# Tuning a nanobody against a CENP-V/GFA protein

The target is a CENP-V/GFA domain-containing protein from Alphaproteobacteria: MTLYKGSCHCGAIAVELETETDPAEIDVRECQCSFCRAHGAVSASDSNGLIRYIERKPGSIHRYRFGSKTCDFIICRHCGVYLGATMEDDETPGYSTTQIKHFEDRALFTKQTKHPDYDGEPLEYRLARRRKNWTPIAG

The starting binder is a 117-residue nanobody: QVQLVESGGGLVQAGGSLRLSCAASGIILSKLRVAWYRQDPGKQRALVARINFGGETYYDDSVKGRFTISRDNAKNTVHLQMNSLKPEDTAVYYCNALDVREFRRYWGQGTQVTVSS

Backbone model:
């Protein structure tokens, strides 16, 4: 059981990932959508982990949506760092995929990066994939 | 104190069935993600079946069509119905509950399943 800590550049938003999974075995993906390409985003998901985003300064989270608008992209409104995406579930806490580069222990996330292209994926498949693979968000 | 207690393991012949139960005290399972893991000697625990917060289920490919995870909210229990058992299903099976409010994960003590040929 290990707690991994990260933050945006200015520290206003912290990220905590709690998992029993070895970081070297956690899937890492570079999504090919235009938003992720613009950020060079490399993200990890652990369906057996727990993640939370913590506002150390209240109101620091800016939530951006585009395309199908099925998830929020978490950006610090002060320093502009993109931290990860979240998808809320109607009756339960949501799910997240989070950038690995903001973790203090980022060098431990060594699994070979996949480069999926989700353009054109039907909405129902996209939601199911996230529910299967993304990291549960702590409430 | 939160406790998860597995039951229903045992010895069974190949092709047989077992029903595992995970009973909880100190926490309400109906709002948690609950999963069954298996552990082989010297290996890490591997996910077998999961029931998510909204009731959606997931199964490892090796057990699809044979195992069914279900929740009984009235009894605060989660079950794993194990049909068409094979010798390779032999392992210790653990119940796991994920409590997102407390940022915590809970494990049961495990129950042995042994499938003879």
């Amino acid at each position: 059981m290990t707690l991994y800590k990260g933050s945006c550049h200015c520290g206003a938003i912290a990220v905590e990932l709690e998992t029993e999974t070895d970081p070297a075995e956690i899937d890492v993906r570079e999504c090919q959508c235009s938003f992720c390409r613009a950020h060079g985003a490399v993200s990890a998901s652990d369906s057996n982990g727990l993640i939370r985003y913590i506002e150390r300064k209240p109101g620091s989270i800016h939530r951006y949506r585009f395309g199908s608008k099925t998830c929020d992209f978490i950006i610090c409104r002060h320093c502009g760092v993109y931290l990860g995406a979240t998808m809320e579930d109607d009756e339960t806490p949501g799910y997240s995929t989070t950038q690995i580069k903001h973790f203090e222990d980022r060098a431990l996330f060594t699994k070979q990066t996949k480069h999926p292209d989700y353009d054109g994926e039907p909405l129902e498949y996209r939601l199911a994939r996230r529910r299967k693979n993304w990291t549960p968000i702590a409430g | 104190q939160v406790q998860l207690v597995e039951s229903g393991g045992g010895l069974v012949q190949a092709g047989g069935s077992l029903r595992l139960s995970c009973a909880a005290s100190g926490i309400i399972l109906s709002k948690l993600r609950v999963a069954w893991y298996r552990q082989d000697p010297g290996k890490q625990r591997a996910l077998v079946a999961r029931i998510n917060f909204g009731g959606e289920t997931y199964y490892d490919d090796s057990v699809k069509g044979r195992f069914t995870i279900s929740r009984d909210n009235a009894k605060n229990t989660v079950h794993l119905q194990m049909n068409s058992l094979k010798p390779e299903d032999t392992a210790v099976y653990y119940c796991n509950a994920l409590d997102v409010r407390e940022f915590r994960r809970y494990w049961g003590q495990g129950t042995q399943v042994t499938v003879s040929s």

Numbering runs sequentially along each chain, without an antibody scheme. The nanobody's CDR3 loop lies against target strands carrying Glu18, Leu50, Ile51 and Arg52. CDR1 and the framework reach the target's Ser47–Asn48 loop, while CDR2 meets target Pro93 and Lys132.

Every structure and outcome here is a computer prediction, not a measurement. Each mutant is compared with its parent, the best design so far, and substitutions always refer to the binder.

## 1. Arg33 to Phe

Owing to the substitution Arg33 to Phe in CDR1, the complex is predicted to weaken. Arginine hydrogen-bonds to the backbone of target Ser47, which a phenyl ring cannot do. The mutant has no reliable pose, so this explanation is an inference.

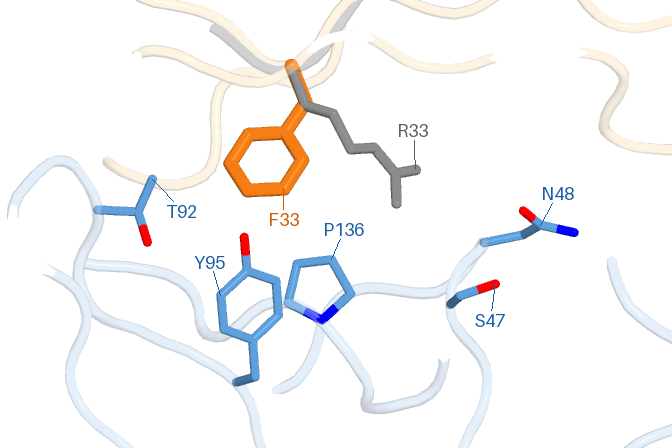
Arg33 to Phe near target Ser47 and Asn48, with the old side chain gray, the new one orange and target residues blue. Only one of the repeated predictions is pictured each time, with dashes for its possible hydrogen bonds; the text counts only contacts that most of the models share.

## 2. Tyr58 to Trp

Versus the parent, the Tyr58 to Trp mutant is predicted to be much the weaker binder. This CDR2 tyrosine rests against target Lys132. The larger indole may not fit there, though no dependable structure shows it.

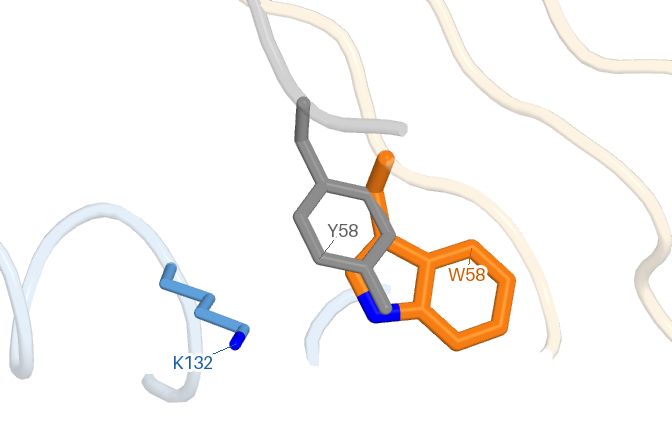
Tyr58 to Trp beside target Lys132.

## 3. Leu98 to Trp

With Leu98 changed to Trp, expected binding is far weaker. The CDR3 leucine nestles against target Leu50 and Pro136. Tryptophan plausibly overfills that space, and the mutant finds no convincing placement.

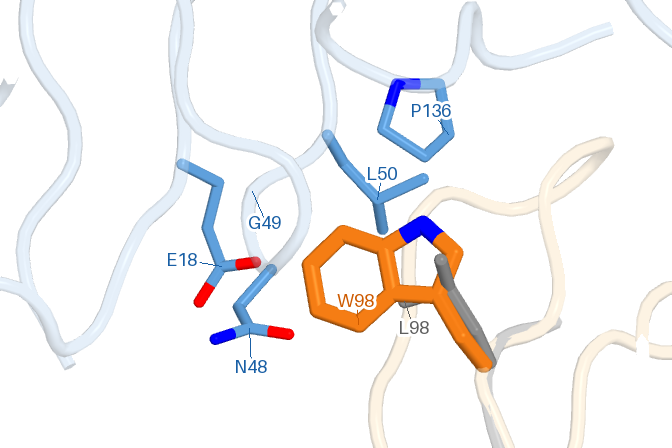
Leu98 to Trp, laid onto the parent's pose, near target Leu50 and Pro136.

## 4. Arg50 to Ser, Asn52 to Asp

Owing to Arg50 to Ser and Asn52 to Asp in CDR2, the modelled complex weakens sharply. The arginine hydrogen-bonds to target Ser47 and the Lys132 backbone, while the asparagine only grazes target Tyr95 and Arg131. The mutant shortens one and makes the other acidic, but its uncertain pose leaves the cause open.

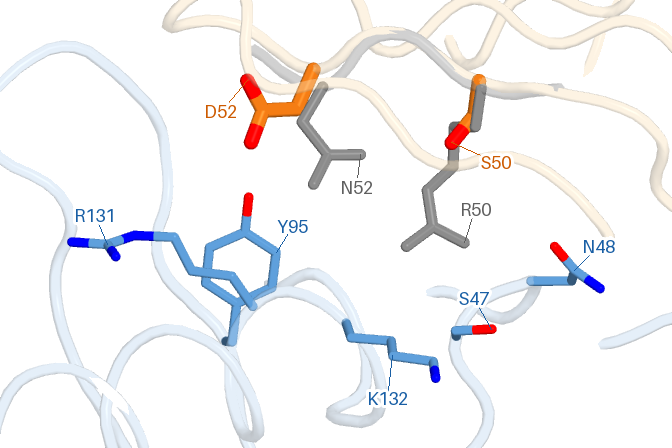
Arg50 to Ser and Asn52 to Asp, laid onto the parent's pose, near target Ser47, Tyr95, Arg131 and Lys132.

## 5. Phe103 to Leu, Arg105 to His

Against the parent, the mutant combining Phe103 to Leu and Arg105 to His is predicted to bind far more weakly. In CDR3, Phe103 covers target Leu3, Glu18, Leu50, Ile51, Arg52 and Ala138. Arg105 forms a salt bridge with target Glu18 and a hydrogen bond to the Asn48 backbone. Either smaller replacement could explain why no clear pose emerges.

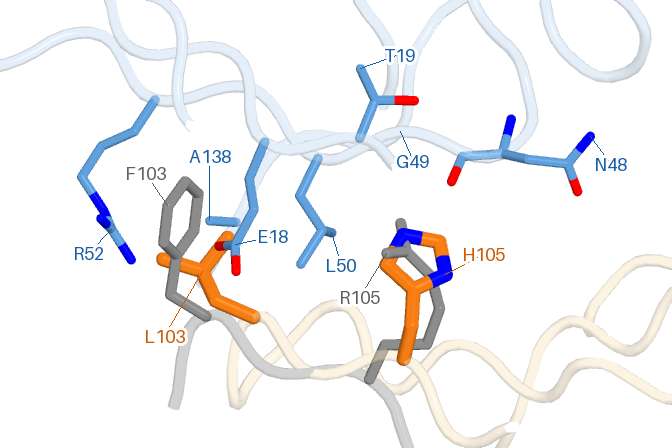
Phe103 to Leu and Arg105 to His near target Glu18, Asn48, Leu50 and Arg52.

## 6. Phe53 to Tyr, Arg105 to Tyr

With Phe53 to Tyr and Arg105 to Tyr, computed binding falls steeply and the pose becomes unreliable. The first adds a hydroxyl to a CDR2 ring lying against target Thr92, Pro93 and Pro136. The second removes the charge paired with target Glu18. Their effects cannot be separated.

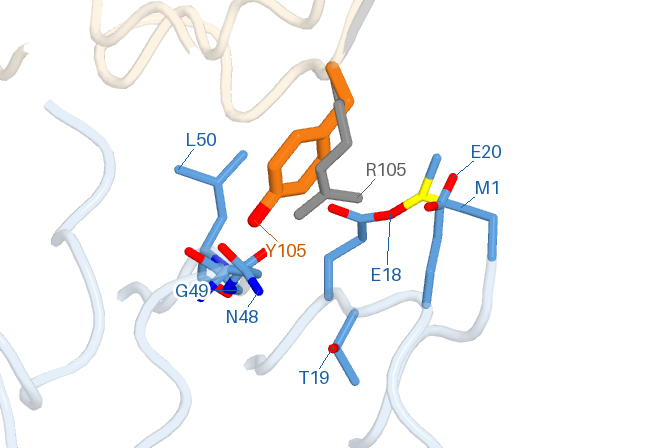
Arg105 to Tyr, laid onto the parent's pose, near target Glu18, Glu20 and Asn48.

## 7. Gly54 to Asn, Val100 to Tyr, Phe103 to Arg

Owing to Gly54 to Asn, Val100 to Tyr and Phe103 to Arg, the predicted complex weakens greatly. Gly54 in CDR2 merely brushes target Thr92, while Val100 in CDR3 sits against target Leu50 and Pro93. Added bulk at either, or a positive charge near target Arg52, might be responsible. No trustworthy pose settles it.

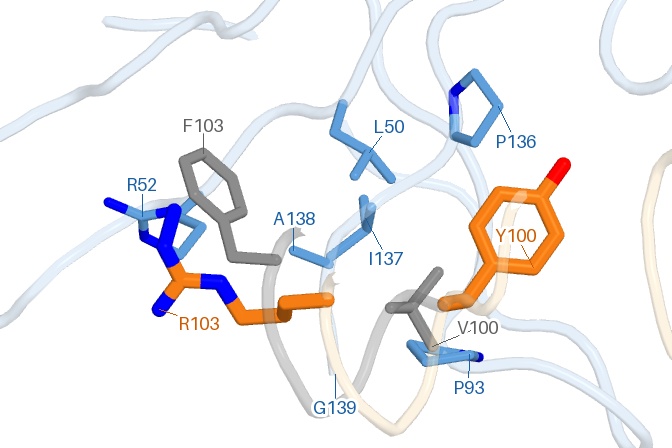
Val100 to Tyr and Phe103 to Arg near target Leu50, Arg52 and Pro93.

## 8. Leu98 to Ile

Versus the parent, the Leu98 to Ile mutant is predicted to be the stronger binder. Isoleucine keeps target Leu50 and trades Pro136 for Asn48, and binder Arg33 gains a hydrogen bond to that asparagine. Given the tryptophan result, this spot seems to suit a compact aliphatic group, with the branching point mattering too. This mutant becomes the parent.

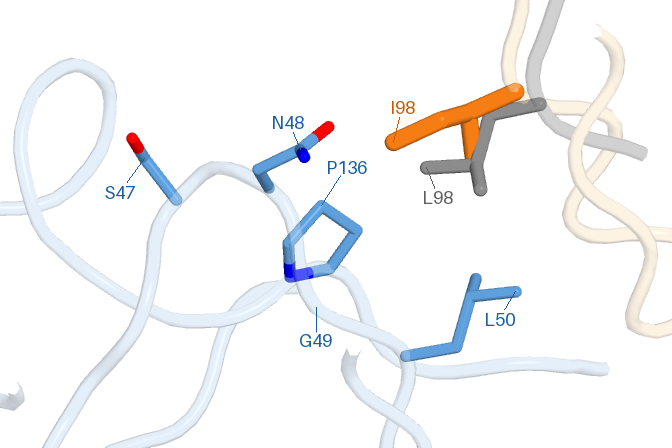
Leu98 to Ile near target Asn48, Leu50 and Pro136.

## 9. Arg33 to Gln, Tyr58 to Phe

With Arg33 to Gln and Tyr58 to Phe, expected binding is stronger. Glutamine loses target Asn48 but, unlike the phenylalanine tried here, can still hydrogen-bond to the Ser47 backbone. Phe58 rests on target Lys132 without needing a hydroxyl. Target Asn48 gains contacts with binder Leu47 and Arg50 but loses its bond to binder Tyr37. Neither substitution can take sole credit, and both carry forward.

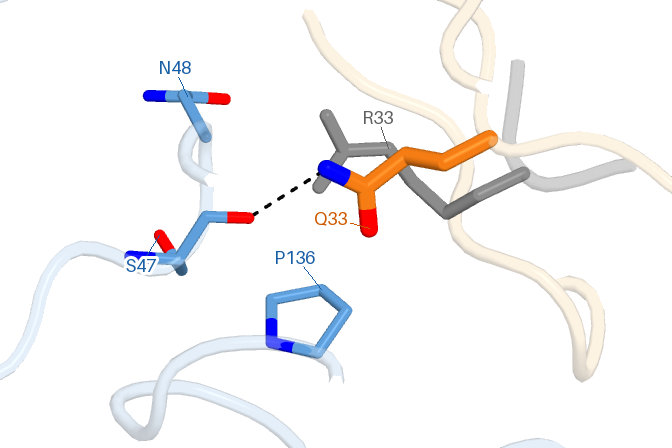
Arg33 to Gln near target Ser47 and Asn48.

## 10. Val100 to Leu

Owing to Val100 to Leu, the modelled complex weakens. Leucine retains target Leu50, Pro93 and a backbone hydrogen bond to Gly139, exchanging Ile137 for Pro136 and Ala138. These contacts hardly explain the result, although binder Arg50 does lose its bond to the target Lys132 backbone. Valine stays.

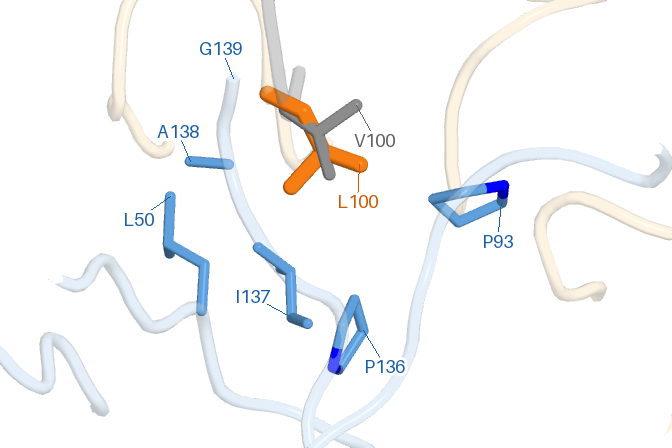
Val100 to Leu near target Leu50, Pro93, Pro136 and Ala138.

## 11. Phe103 to Glu

Compared with the parent, the Phe103 to Glu mutant is predicted to bind far more weakly, with no settled pose. A carboxylate probably makes a poor cover for target Leu50 and Ile51, and may be repelled by target Glu16 and Glu18.

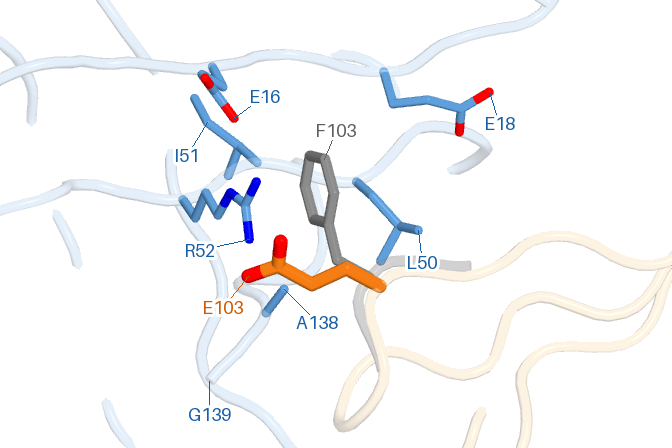
Phe103 to Glu, laid onto the parent's pose, near target Glu16, Glu18, Leu50 and Arg52.

## 12. Phe103 to Trp

With Phe103 changed to Trp, computed binding is about the same. The indole covers the same target patch except Leu3, suggesting that a broad aromatic face is what counts. Binder Arg105 gains a salt bridge with target Glu20, while binder Leu47 and Arg50 lose target Asn48. The parent keeps phenylalanine.

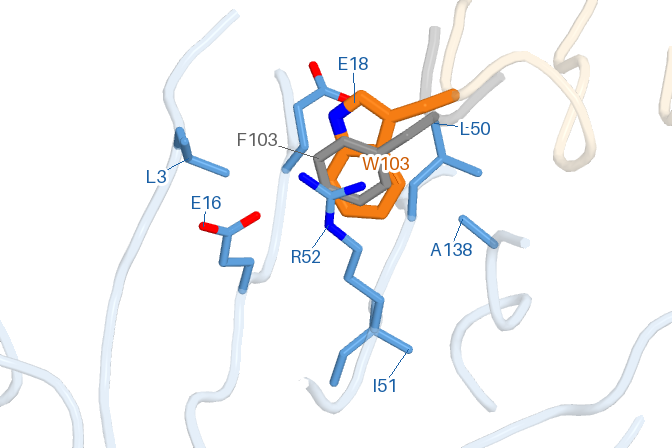
Phe103 to Trp near target Glu18, Leu50, Ile51 and Arg52.

## 13. Arg50 to Ala, Asn52 to Arg, Phe53 to Met

Owing to Arg50 to Ala, Asn52 to Arg and Phe53 to Met, the predicted complex strengthens. The pose shifts, and Ala50 makes no lasting contact. The new Arg52 forms salt bridges with target Asp89 and Glu91 and hydrogen-bonds to the Glu91 and Pro93 backbones, despite nearby target Arg131. Met53 gives up the ring's proline contacts, and its backbone bonds to target Glu91. Binder Gln33 moves from target Ser47 to Pro93 and Tyr95, and binder Phe58 leaves target Lys132.

A positive charge plausibly suits this acidic loop, which could also explain the aspartate result in mutant 4, but nothing here isolates it. All three substitutions carry forward.

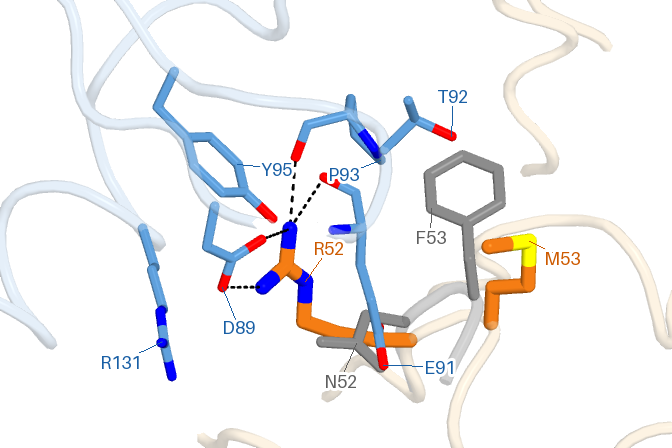
Asn52 to Arg and Phe53 to Met, with the old binder laid onto the new pose, near target Asp89, Glu91 and Pro93.

## 14. Arg52 to Lys

Versus the parent, the Arg52 to Lys mutant is predicted to be the stronger binder. Lysine loses the salt bridge to target Glu91 but keeps Asp89 and the backbone bonds. It also lies along target Thr92 and Pro93 and hydrogen-bonds to Tyr95, replacing binder Gln33 there. Its smaller tip may fit better and avoid target Arg131. The gain comes despite binder Glu56 losing a salt bridge to that arginine and approaching target Asp90 and Glu91. This mutant becomes the parent.

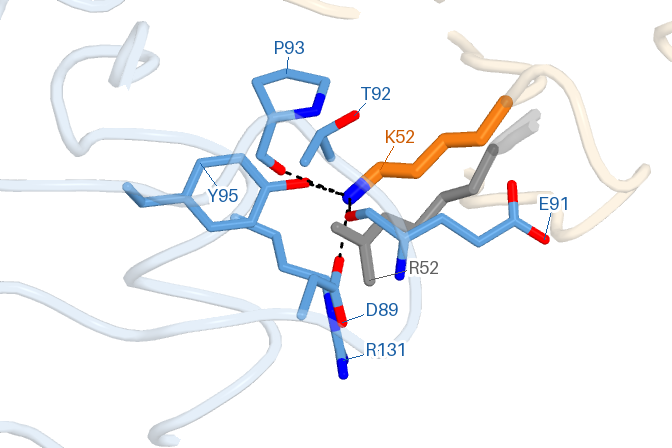
Arg52 to Lys near target Asp89, Glu91, Pro93 and Tyr95.

## 15. Phe103 to Leu, Arg104 to Val

With Phe103 to Leu and Arg104 to Val, expected binding is far weaker and the pose is uncertain. Arg104 in CDR3 only skims target Leu50, so suspicion falls on the lost ring, though this pair cannot establish that.

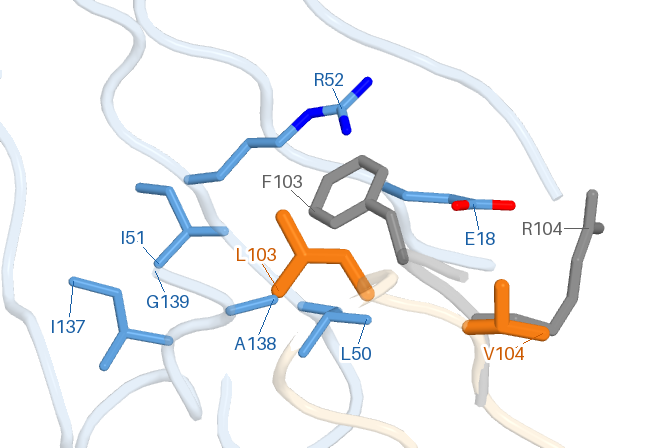
Phe103 to Leu and Arg104 to Val, laid onto the parent's pose, near target Leu50, Ile51 and Arg52.

## 16. Phe103 to Leu

Owing to Phe103 to Leu alone, the modelled complex weakens drastically and has no credible pose. This substitution could therefore account for mutant 15, and perhaps mutant 5. Leucine is hydrophobic but apparently lacks the flat area to span the target's strands.

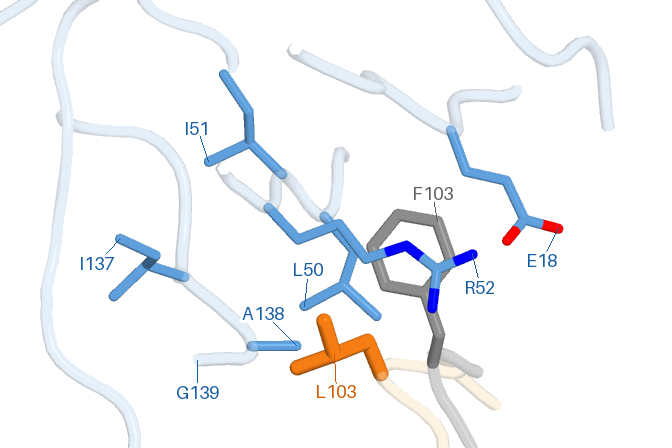
Phe103 to Leu, laid onto the parent's pose, near target Glu18, Leu50, Ile51 and Arg52.

## What this target wants

Mutant 14 is the best design, with a confidently modelled interface and far stronger predicted binding than the start. It carries Gln33, Ala50, Lys52, Met53, Phe58 and Ile98: QVQLVESGGGLVQAGGSLRLSCAASGIILSKLQVAWYRQDPGKQRALVAAIKMGGETFYDDSVKGRFTISRDNAKNTVHLQMNSLKPEDTAVYYCNAIDVREFRRYWGQGTQVTVSS

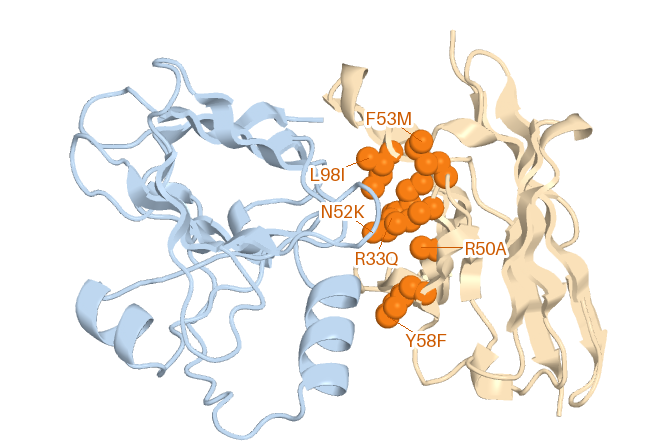
The final complex, with the target pale blue, the binder pale orange and the changed side chains as orange spheres.

The predictions favor an aromatic ring, Phe or Trp, at binder position 103 over the target's strands, and a positive charge at 52, preferably Lys, in the acidic loop around target Asp89 and Glu91. They prefer compact branched side chains in CDR3: Ile98, finally against target Pro136, and Val100, against target Ala138.

Gln33 on target Pro93 and Phe58 on the target helix bearing Lys132 are supported only as a pair. Binder Arg105, Trp107, Tyr37 and Arg45 hold the target's Ser47–Gly49 loop, and Arg105 is worth keeping, although it is never changed alone.

The predictions argue against Leu or Glu at 103, Trp at 58 or 98, Phe at 33 and Leu at 100.